Target sequence (DhaS, the dihydroxyacetone kinase transcriptional activator from a Bacillota bacterium; possibly one domain of it): MADITKKALAFSLKELLKEKTINKITIGEICEKAGLRRQTFYYHFADLPELVEWTCYTEVESVLKENRTYNSWQEGFLDIFKLARKEKYFLLNIYHGVSLELLQNYLRKLTFPLLKKVVDEVCASLNLDDVSETDKGFIERFYTVAFVDIMISWVDRDMKEDPKDIIDHLSPLVKGTIPNALKAYSCRN

Starting binder, a 67-residue minibinder: SNLSDSEREFLAELAKQLRKNIRELRRIGDPQSKLLAALLRFVLYLVAGFFDDDDFDDFFDDDFFDQ

A model of the two together, with the target as the first chain:
């Protein structure tokens, strides 16, 4: 069966990732460990990153197959933390295979629209109609760079800090500074 | 389902941005971009856990597994 073969390849990948980063793993090693030929690998996957993506999917699918929806953000966060801790070396050894520049670029692309939503909501709640898009954009970029660096630093320190502690430090900083900056920009108009 | 409207809307925007970036990275198609897409897809699957089963399939790009 195709799924049995894919699972064997994924298991071999996970075992190798306990020892070394994705950049040091070859398709030949994966196939040898699984007792399969390279042609069998290429029948299922175009390259190693596709196997990695399939492996990630099956790990999360097994958690979600228990018919869990999260009834609160705390419940969901705890399950995410447990899975990440269980698969720490799998995730970290894949992470170290991605260039820092590419990672920073896409984390910024992910983060900026979320911060734009927050800034727009704070402007609306304060009834600030006269803050330019340029001034809002500066706040959004400032916090985007800061959050991305904090996230990367957390991963680089082997995810040792509790994410709740990171959030507890960030929350009053954000809540105190974004409204004050928007008010200051409004006043200089 | 016990999420506030604001939390649900934030998570939906996060899922939207994850799908957009995953699609772009897979279109570029080099090994580095595919690895990053895999990491972002791991995050997207976890975010999907905050939504009902009816919404679950809408969060996933089927192109990878349907090709």
């Amino acid at each position: 069966m195709a799924d049995i073969t894919k699972k064997a390849l994924a298991f071999s990948l996970k075992e190798l990732l306990k020892e070394k980063t994705i950049n040091k793993i070859t398709i030949g090693e994966i196939c040898e460990k699984a007792g399969l030929r390279r042609q069998t690998f290429y029948y299922h996957f175009a390259d190693l990153p596709e196997l990695v993506e399939w492996t990630c999917y099956t790990e999360v699918e097994s958690v979600l197959k228990e018919n869990r929806t999260y009834n609160s953000w705390q419940e969901g966060f705890l399950d995410i933390f447990k899975l990440a801790r269980k698969e720490k070396y799998f995730l970290l050894n894949i992470y170290h295979g991605v260039s820092l520049e590419l990672l920073q670029n896409y984390l910024r692309k992910l983060t900026f629209p979320l911060l734009k939503k927050v800034v727009d909501e704070v402007c609306a709640s304060l009834n600030l109609d006269d803050v330019s898009e340029t001034d809002k954009g500066f706040i959004e970029r400032f916090y985007t760079v800061a959050f991305v660096d904090i996230m990367i630093s957390w991963v680089d320190r082997d995810m040792k800090e509790d994410p709740k502690d990171i959030i507890d430090h960030l929350s009053p900083l954000v809540k105190g500074t974004i409204p004050n900056a928007l008010k200051a920009y409004s006043c200089r108009n | 389902s016990n999420l506030s409207d604001s939390e649900r809307e934030f998570l939906a925007e996060l899922a939207k941005q994850l799908r957009k970036n995953i699609r772009e990275l897979r279109r570029i198609g080099d090994p580095q971009s595919k690895l990053l897409a895999a990491l972002l897809r791991f995050v997207l699957y976890l975010v999907a856990g905050f939504f009902d089963d009816d919404d679950f399939d809408d969060f996933f790009d089927d192109d990878f597994f349907d090709q």

Every structure and every outcome below is computed; nobody has measured binding here, so read each verdict as a prediction.

The site is mostly helical and has two characters. Its greasy part includes the target's F77, L110 and L114, a pocket lined by C56, V60, I80, L83 and L91, and a patch around V98, L102 and Y106. Its charged part has acids at D47, E50 and E53, and lysines at K109 and K117.

The starting binder lays two helices across this. On helix 1, F10, E13 and L14 pack on the target's L114, E9 pairs with K117, E24 with K109, and R26 with E53. On helix 2, K34 and R41 face the target's acids, while L35, L36, F42, L46 and F50 cover greasy surface. F64 and F65, in the C-terminal loop, sit near the target's E53 and W54.

## Round 1: F10W + K34F + L35F

When F10W + K34F + L35F goes into the working design, predicted binding is much weaker. F10 packs on the target's L114, K34 forms salt bridges with D47 and E50, and L35 packs on I22, P49 and V52. The model finds no binding pose it trusts for the variant, so there are no new contacts to read. One likely contributor is K34F, which swaps a positive charge facing two acids for a neutral ring. The working design stays as it was.

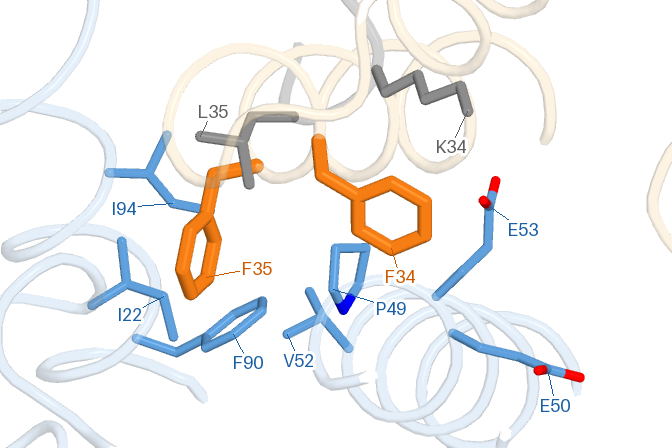
Close-up of K34F and L35F near the target's P49, E50 and V52, with old side chains gray, new ones orange and target residues blue. Here and below, any dashes link polar atoms that lie close in one sampled model; only those that persist from model to model count as bonds in the text.

## Round 2: N21D + L36K + A38G

The predicted effect of N21D + L36K + A38G on target engagement is a large loss. D21 still packs on the target's Y106 and adds a hydrogen bond to it. K36 gives up L102, L103 and Y106 and packs on V98 instead. G38 loses most of what A38 had against V52 and E53. The whole pose also shifts, and F10, E13 and L14 all come off L114. A charged lysine probably suits the greasy patch under position 36 poorly, though the three changes can't be separated. The working design is kept.

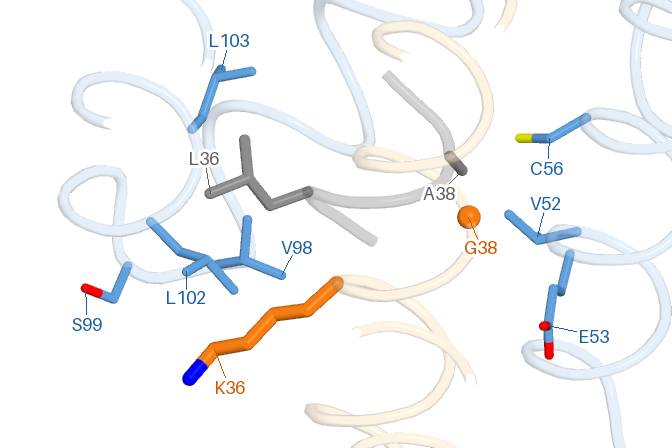
Close-up of L36K and A38G beside the target's V52, E53, V98, L102 and L103.

## Round 3: E24K + L25Q + F51L

Next up is E24K + L25Q + F51L, and predicted binding worsens badly. In the working design, E24 has a salt bridge with the target's K109 and a hydrogen bond to Y106. L25 also packs on Y106, while F51 has no steady contact. Again the variant has no trustworthy pose. E24K would point a lysine at a lysine, so charge repulsion is a reasonable suspect, with the loss of greasy L25 a second. The changes are dropped.

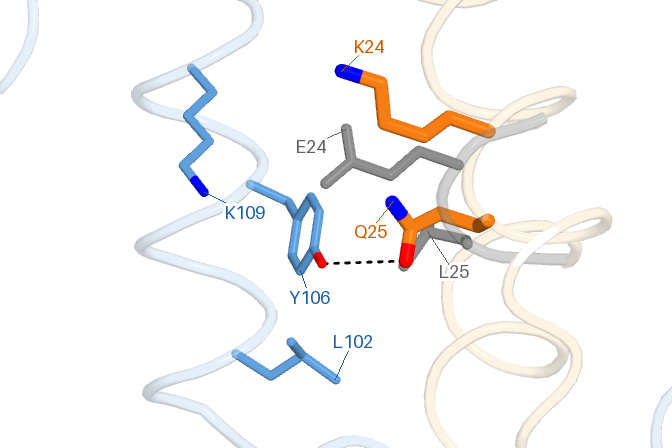
Close-up of E24K and L25Q by the target's L102, Y106 and K109.

## Round 4: L14F + P31Q + R41K

When L14F + P31Q + R41K is introduced, binding is predicted to improve. F14 keeps L14's packing on the target's L110 and L114 and adds F77. Q31 makes only faint contact with N23 and P49. K41 keeps both the packing and the salt bridge that R41 had with E53. Nearby, F10 picks up V118 and L35 picks up I94, while F65 loses Y57. The larger aromatic ring at 14 probably helps by covering more greasy surface, but the round doesn't isolate it. All three changes are carried forward, and this is the new working design.

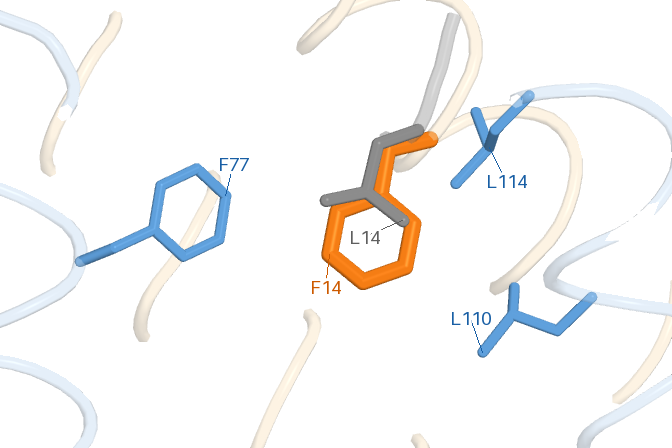
Close-up of L14F against the target's F77, L110 and L114.

## Round 5: F10W + E13D + D54F

The predicted effect of F10W + E13D + D54F is reduced engagement relative to the working design. W10 keeps the target's L114 but trades V118 for K117. D13 gains a salt bridge with K117 yet no longer packs on L114 as E13 did. Position 54 has no steady contact before or after. Farther off, L35 loses I94 and Y45 loses C56. Aspartate is shorter than glutamate, which may be why the packing on L114 goes. The working design stands.

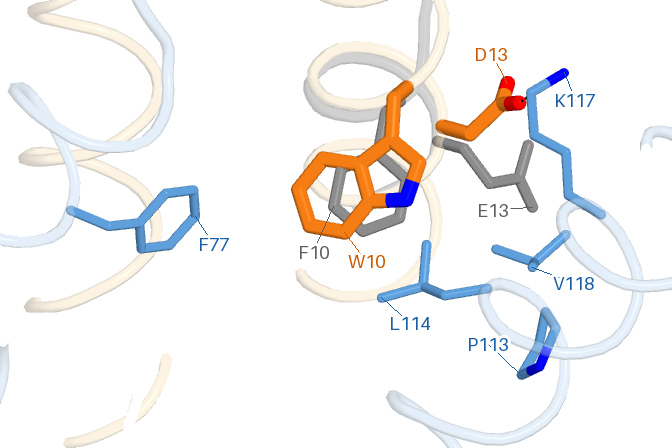
Close-up of F10W and E13D near the target's L114, K117 and V118.

## Round 6: E7I + F50L + F56W

This round tests E7I + F50L + F56W, and binding is predicted to worsen. E7 packs on the target's W73 and hydrogen-bonds to its backbone; I7 keeps only the packing. F50 packs on Y70, G76 and I80, and L50 loses Y70. Position 56 has no steady contact either way. At the binder's N-terminus, N2 lets go of N71 and L3 lets go of S72. Isoleucine's side chain can't hydrogen-bond, and leucine has no ring to set against Y70, so either change could contribute. None is kept.

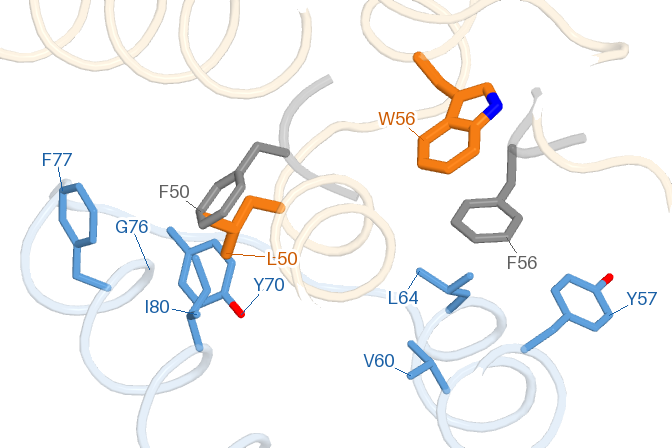
Close-up of F50L and F56W around the target's Y70, G76 and I80.

## Round 7: F14W + L36V + F56Y

When F14W + L36V + F56Y goes into the working design, predicted binding is essentially unchanged. W14 holds the target's F77, L110 and L114, adds P113, and hydrogen-bonds to the backbone of L110. V36 keeps V98, L102 and L103 but loses Y106, as might be expected of a smaller side chain. Y56 just grazes L64. The gains at 14 may be offsetting the loss at 36, though the contacts don't prove it. With no clear gain, the working design is unchanged.

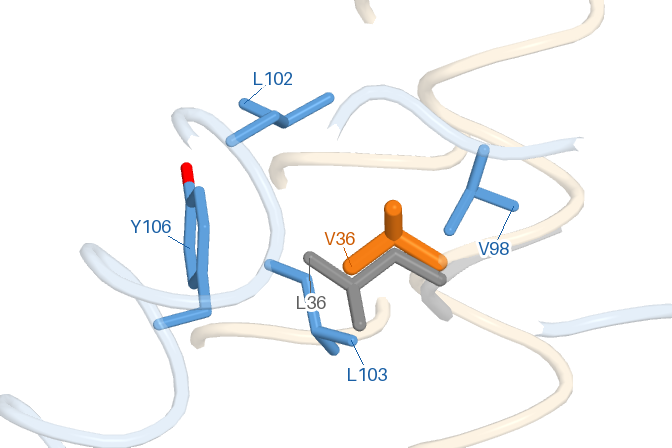
Close-up of L36V over the target's V98, L102, L103 and Y106.

## Round 8: E7K + L35M + L36F

The predicted effect of E7K + L35M + L36F is a large drop in engagement. E7 has its packing and backbone hydrogen bond at the target's W73. L35 packs on I22, P49, I94 and G97, and L36 on V98, L102, L103 and Y106. No reliable pose comes back for the variant. All three positions were in use, and nothing here says which change does the damage. The working design is retained.

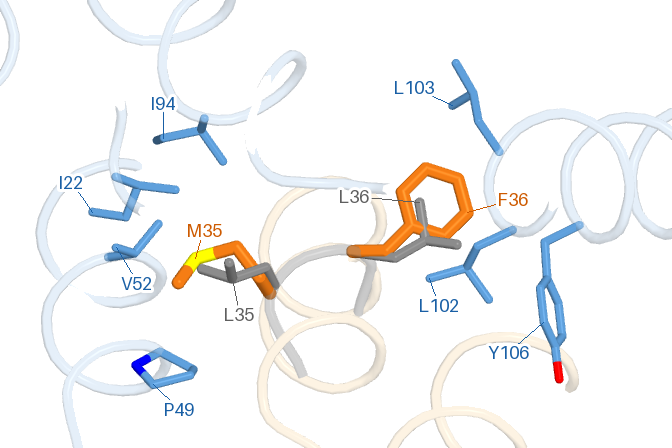
Close-up of L35M and L36F near the target's P49, I94, L102 and Y106.

## Round 9: L18I + L46P + D54E

Here the changes are L18I + L46P + D54E, and predicted binding worsens by a wide margin. I18 still packs on the target's L110, and position 54 still touches nothing steadily. L46 packs on V60, I80 and L83; P46 keeps I80, gains F77 and loses the other two. E7 also loses its hydrogen bond to the backbone of W73. Proline fits poorly in the middle of a helix, which makes L46P the likeliest problem, though it wasn't tested alone. The changes are discarded.

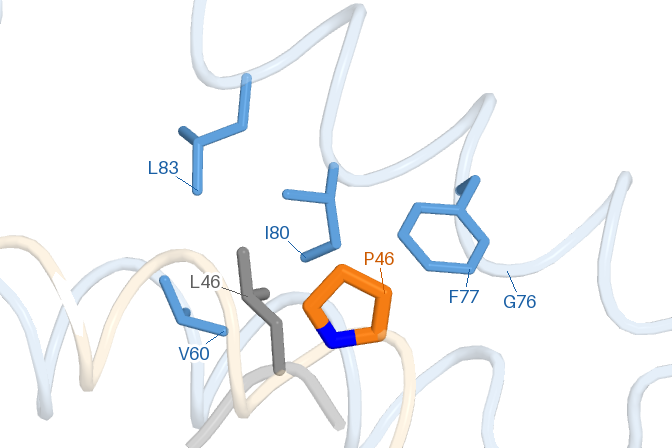
Close-up of L46P by the target's V60, F77, I80 and L83.

## Round 10: L11V + L35V + F42M

When L11V + L35V + F42M is introduced, binding is predicted to improve. Oddly, the changed residues touch less than before. V11 gives up the target's F77 for a faint brush with W73. V35 packs on P49 and V98, losing I22, I94 and G97. M42 keeps C56, V60 and L91 but loses L83. Elsewhere, F10 gains W73, L25 gains L102 and F50 gains V63, while K41 loses its salt bridge with E53. The contacts don't really explain the gain; smaller side chains may let their neighbors settle better. All three changes carry forward into a new working design.

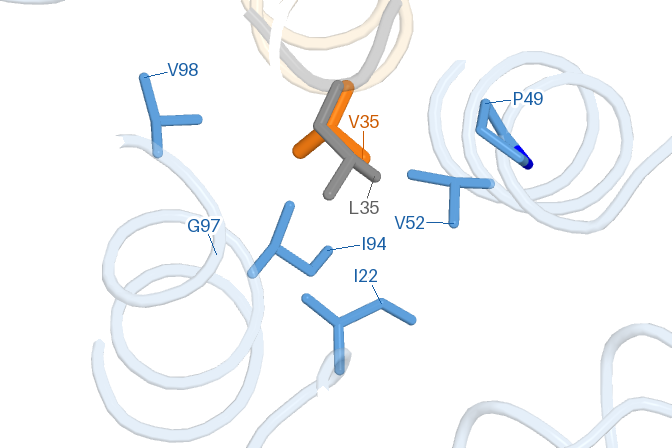
Close-up of L35V beside the target's P49, I94, G97 and V98.

## Round 11: R8K + K16R + N21A

The predicted effect of R8K + K16R + N21A is engagement comparable to the working design. Positions 8 and 16 have no steady target contact before or after, and both changes keep the positive charge. A21 still packs on the target's Y106, as N21 did. K41 regains its salt bridge with E53, without a clear predicted benefit. It seems the polar end of N21 was adding little. The working design stays put.

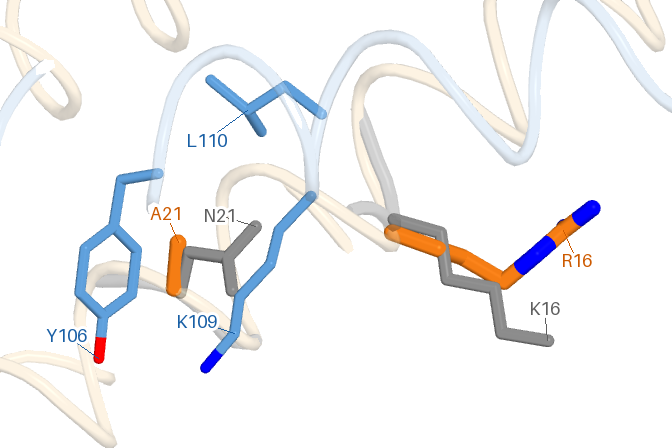
Close-up of K16R and N21A near the target's Y106, K109 and L110.

## Round 12: E7V + F50L + Q67L

Now E7V + F50L + Q67L, and binding is predicted to worsen. V7 still packs on the target's W73 but loses S72 and the hydrogen bond to W73's backbone. F50 now reaches V63, L64, R68, Y70, G76, D79, I80 and L83; L50 keeps only L64, Y70, G76 and I80. Position 67 makes faint contact at best. N2 also loses its hydrogen bonds to Y70 and N71. Leucine is smaller than phenylalanine, which fits the shrunken footprint at 50, but E7V may matter just as much. The working design is kept.

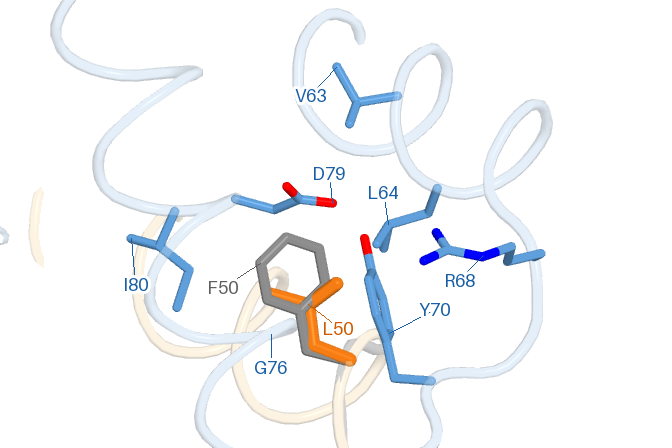
Close-up of F50L among the target's V63, L64, R68, Y70, D79 and I80.

## Round 13: N21A + L46F + D58K

When N21A + L46F + D58K goes in, predicted binding is left essentially unchanged. A21 again packs on the target's Y106. L46 packs on V60 and I80, and F46 adds V63 and L83, as a bigger greasy side chain might. Position 58 has no steady contact, even with its charge reversed. The extra packing at 46 doesn't translate into a clear predicted gain, and the contacts don't say why. The working design remains.

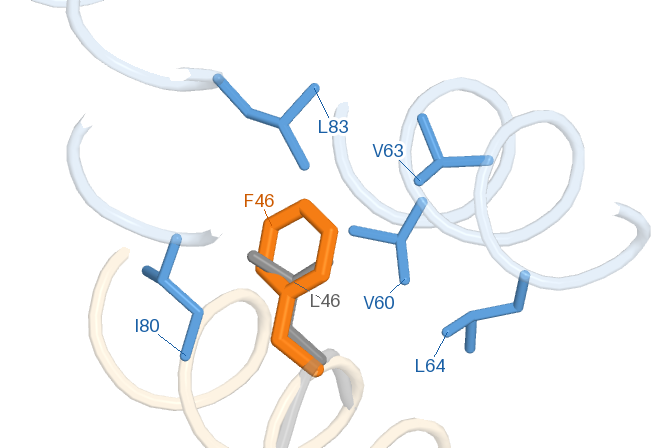
Close-up of L46F in the pocket formed by the target's V60, V63, I80 and L83.

## Round 14: S6D + N21E + R26Y

The predicted effect of S6D + N21E + R26Y is reduced engagement. S6 hydrogen-bonds to the target's E121; D6 makes no steady contact. E21 keeps Y106 and adds K109. Y26 replaces R26's salt bridge to E53 with a hydrogen bond. K41 regains a salt bridge with E53, but F50 loses R68 and L83. D6 would bring a negative charge toward a negative E121, and Y26 gives up a positive one facing E53, so both are plausible culprits. Nothing carries forward.

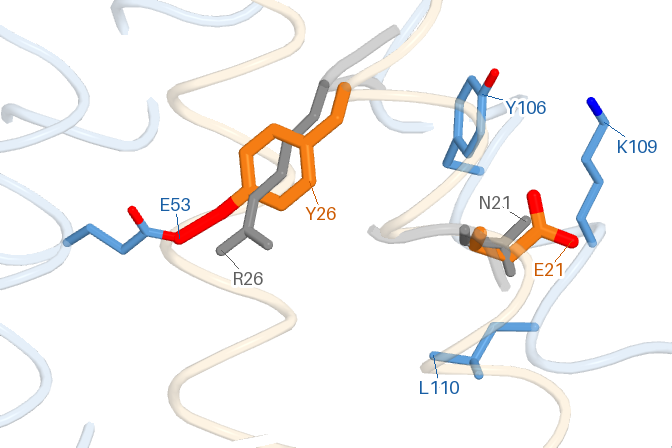
Close-up of N21E and R26Y near the target's E53, Y106 and K109.

## Round 15: E13F + A38H + F64K

This round combines E13F + A38H + F64K, and predicted binding falls a long way. E13 packs on the target's L114, A38 on E53, and F64 on F45, E53 and W54. The model gives no dependable pose for the variant, so what the new side chains do is unknown. F64K does remove an aromatic ring from beside two others, but the loss can't be pinned on it. The working design is unchanged.

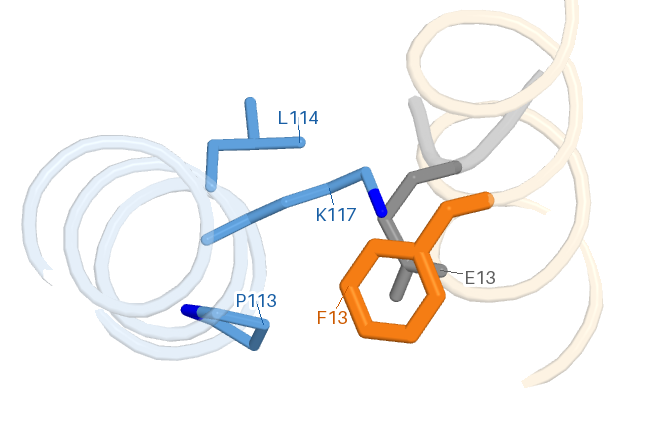
Close-up of E13F by the target's P113, L114 and K117.

## Round 16: S6A + K41R + M42F

When S6A + K41R + M42F is introduced, binding is predicted to weaken. A6 has no steady contact, so S6's hydrogen bond to the target's E121 is gone. R41 packs on E53 and forms a salt bridge with it, where K41 only packs. F42 keeps C56 and V60 but loses L91. L25 and Q32 both come off L102, and F50 loses G76. Alanine has no polar group to replace serine's, which may account for part of the drop; the restored salt bridge evidently doesn't make up for it. The working design holds its place.

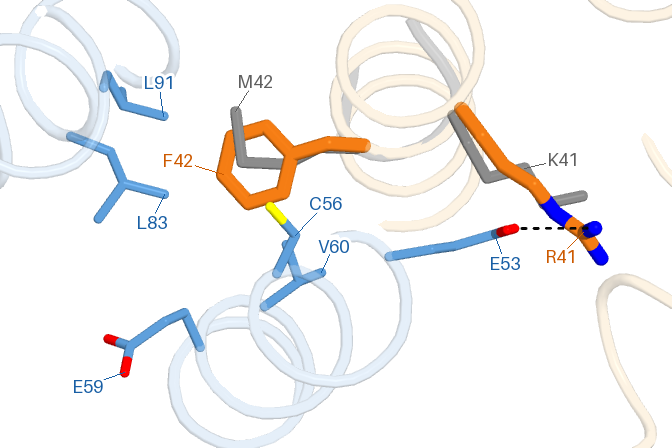
Close-up of K41R and M42F beside the target's E53, C56, V60 and L91.

## Round 17: A38L + F50I + F51M

The predicted effect of A38L + F50I + F51M is a large loss of engagement. A38 packs on the target's E53. F50 has its broad footprint from V63 to L83, and F51 packs on Y70, W73, G76 and F77. The variant yields no pose worth trusting. Two neighboring aromatic rings disappear from a site rich in aromatics, which is probably costly, but A38L can't be cleared. The changes are rejected.

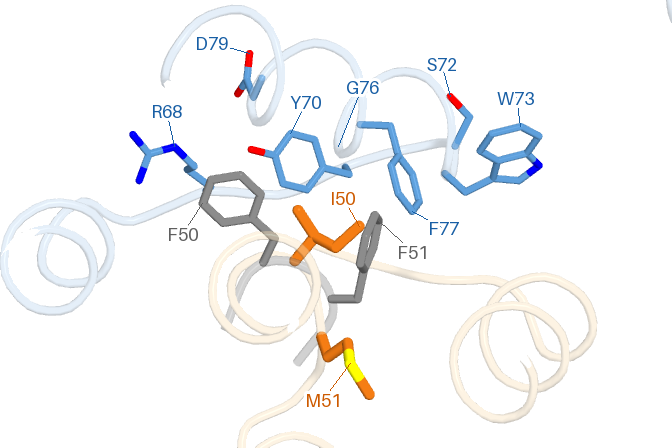
Close-up of F50I and F51M, laid onto the earlier design's pose, near the target's Y70, W73, G76 and F77.

## Round 18: N2D + L40I + F65Y

The changes are N2D + L40I + F65Y, and predicted binding worsens greatly. D2 keeps the backbone-to-backbone hydrogen bond with the target's Y70 but loses N2's hydrogen bond to N71 and its packing there. I40 loses L110. Y65 swaps its packing on E53 for a faint touch on Y57. N21 and K41 each gain a polar contact, to the backbone of Y106 and to E53. The listed losses look modest for so large a drop, so the contacts explain it only partly. The working design stays.

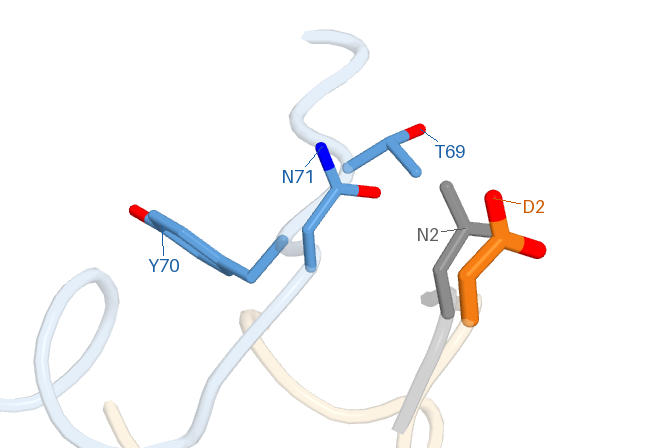
Close-up of N2D by the target's T69, Y70 and N71.

## Where it ends up

The best design overall is the one from round 10, carrying L11V + L14F + P31Q + L35V + R41K + F42M. It is predicted to bind far better than the start.

Final sequence: SNLSDSEREFVAEFAKQLRKNIRELRRIGDQQSKVLAALLKMVLYLVAGFFDDDDFDDFFDDDFFDQ

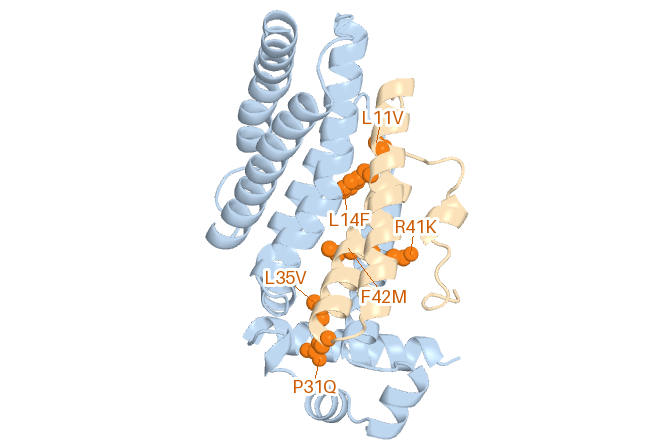
The whole final complex, target pale blue and binder pale orange, with the side chains that differ from the start shown as orange spheres.

## What this target wants from a binder

Every round mixed several changes, so these are leanings in the predictions rather than proofs.

The interface rests on greasy side chains of the right size. Position 14 favors a large aromatic: phenylalanine arrived with a gain, and tryptophan held level. F50 looks important, since leucine (twice) and isoleucine appeared only in losing sets; F51 fared similarly when changed to leucine or methionine. Bigger isn't always better, though. Valine at 35 and methionine at 42 came in with a gain, while phenylalanine at either position appeared in losing sets. Position 36 tolerates valine, but lysine and phenylalanine both went with large losses. At 46, phenylalanine is tolerated and proline is best avoided. A38 is best left alone: glycine, histidine and leucine all came with large losses.

Polar positions should match the target's charges. The predictions favor an acid at 24 facing K109, and positive side chains at 34 and 26 facing D47 and E53. Keep E7, whose side chain bonds to the backbone of W73, as isoleucine, valine and lysine all accompanied losses. Keep S6 near E121, and N2 near N71. N21 can become alanine at no clear cost.

Avoid putting a lysine against K109, an acid near E121, or a charge on the greasy patch by L102. Don't expect much from positions without steady contact, such as 8, 16 and 58, where changes left the prediction about level.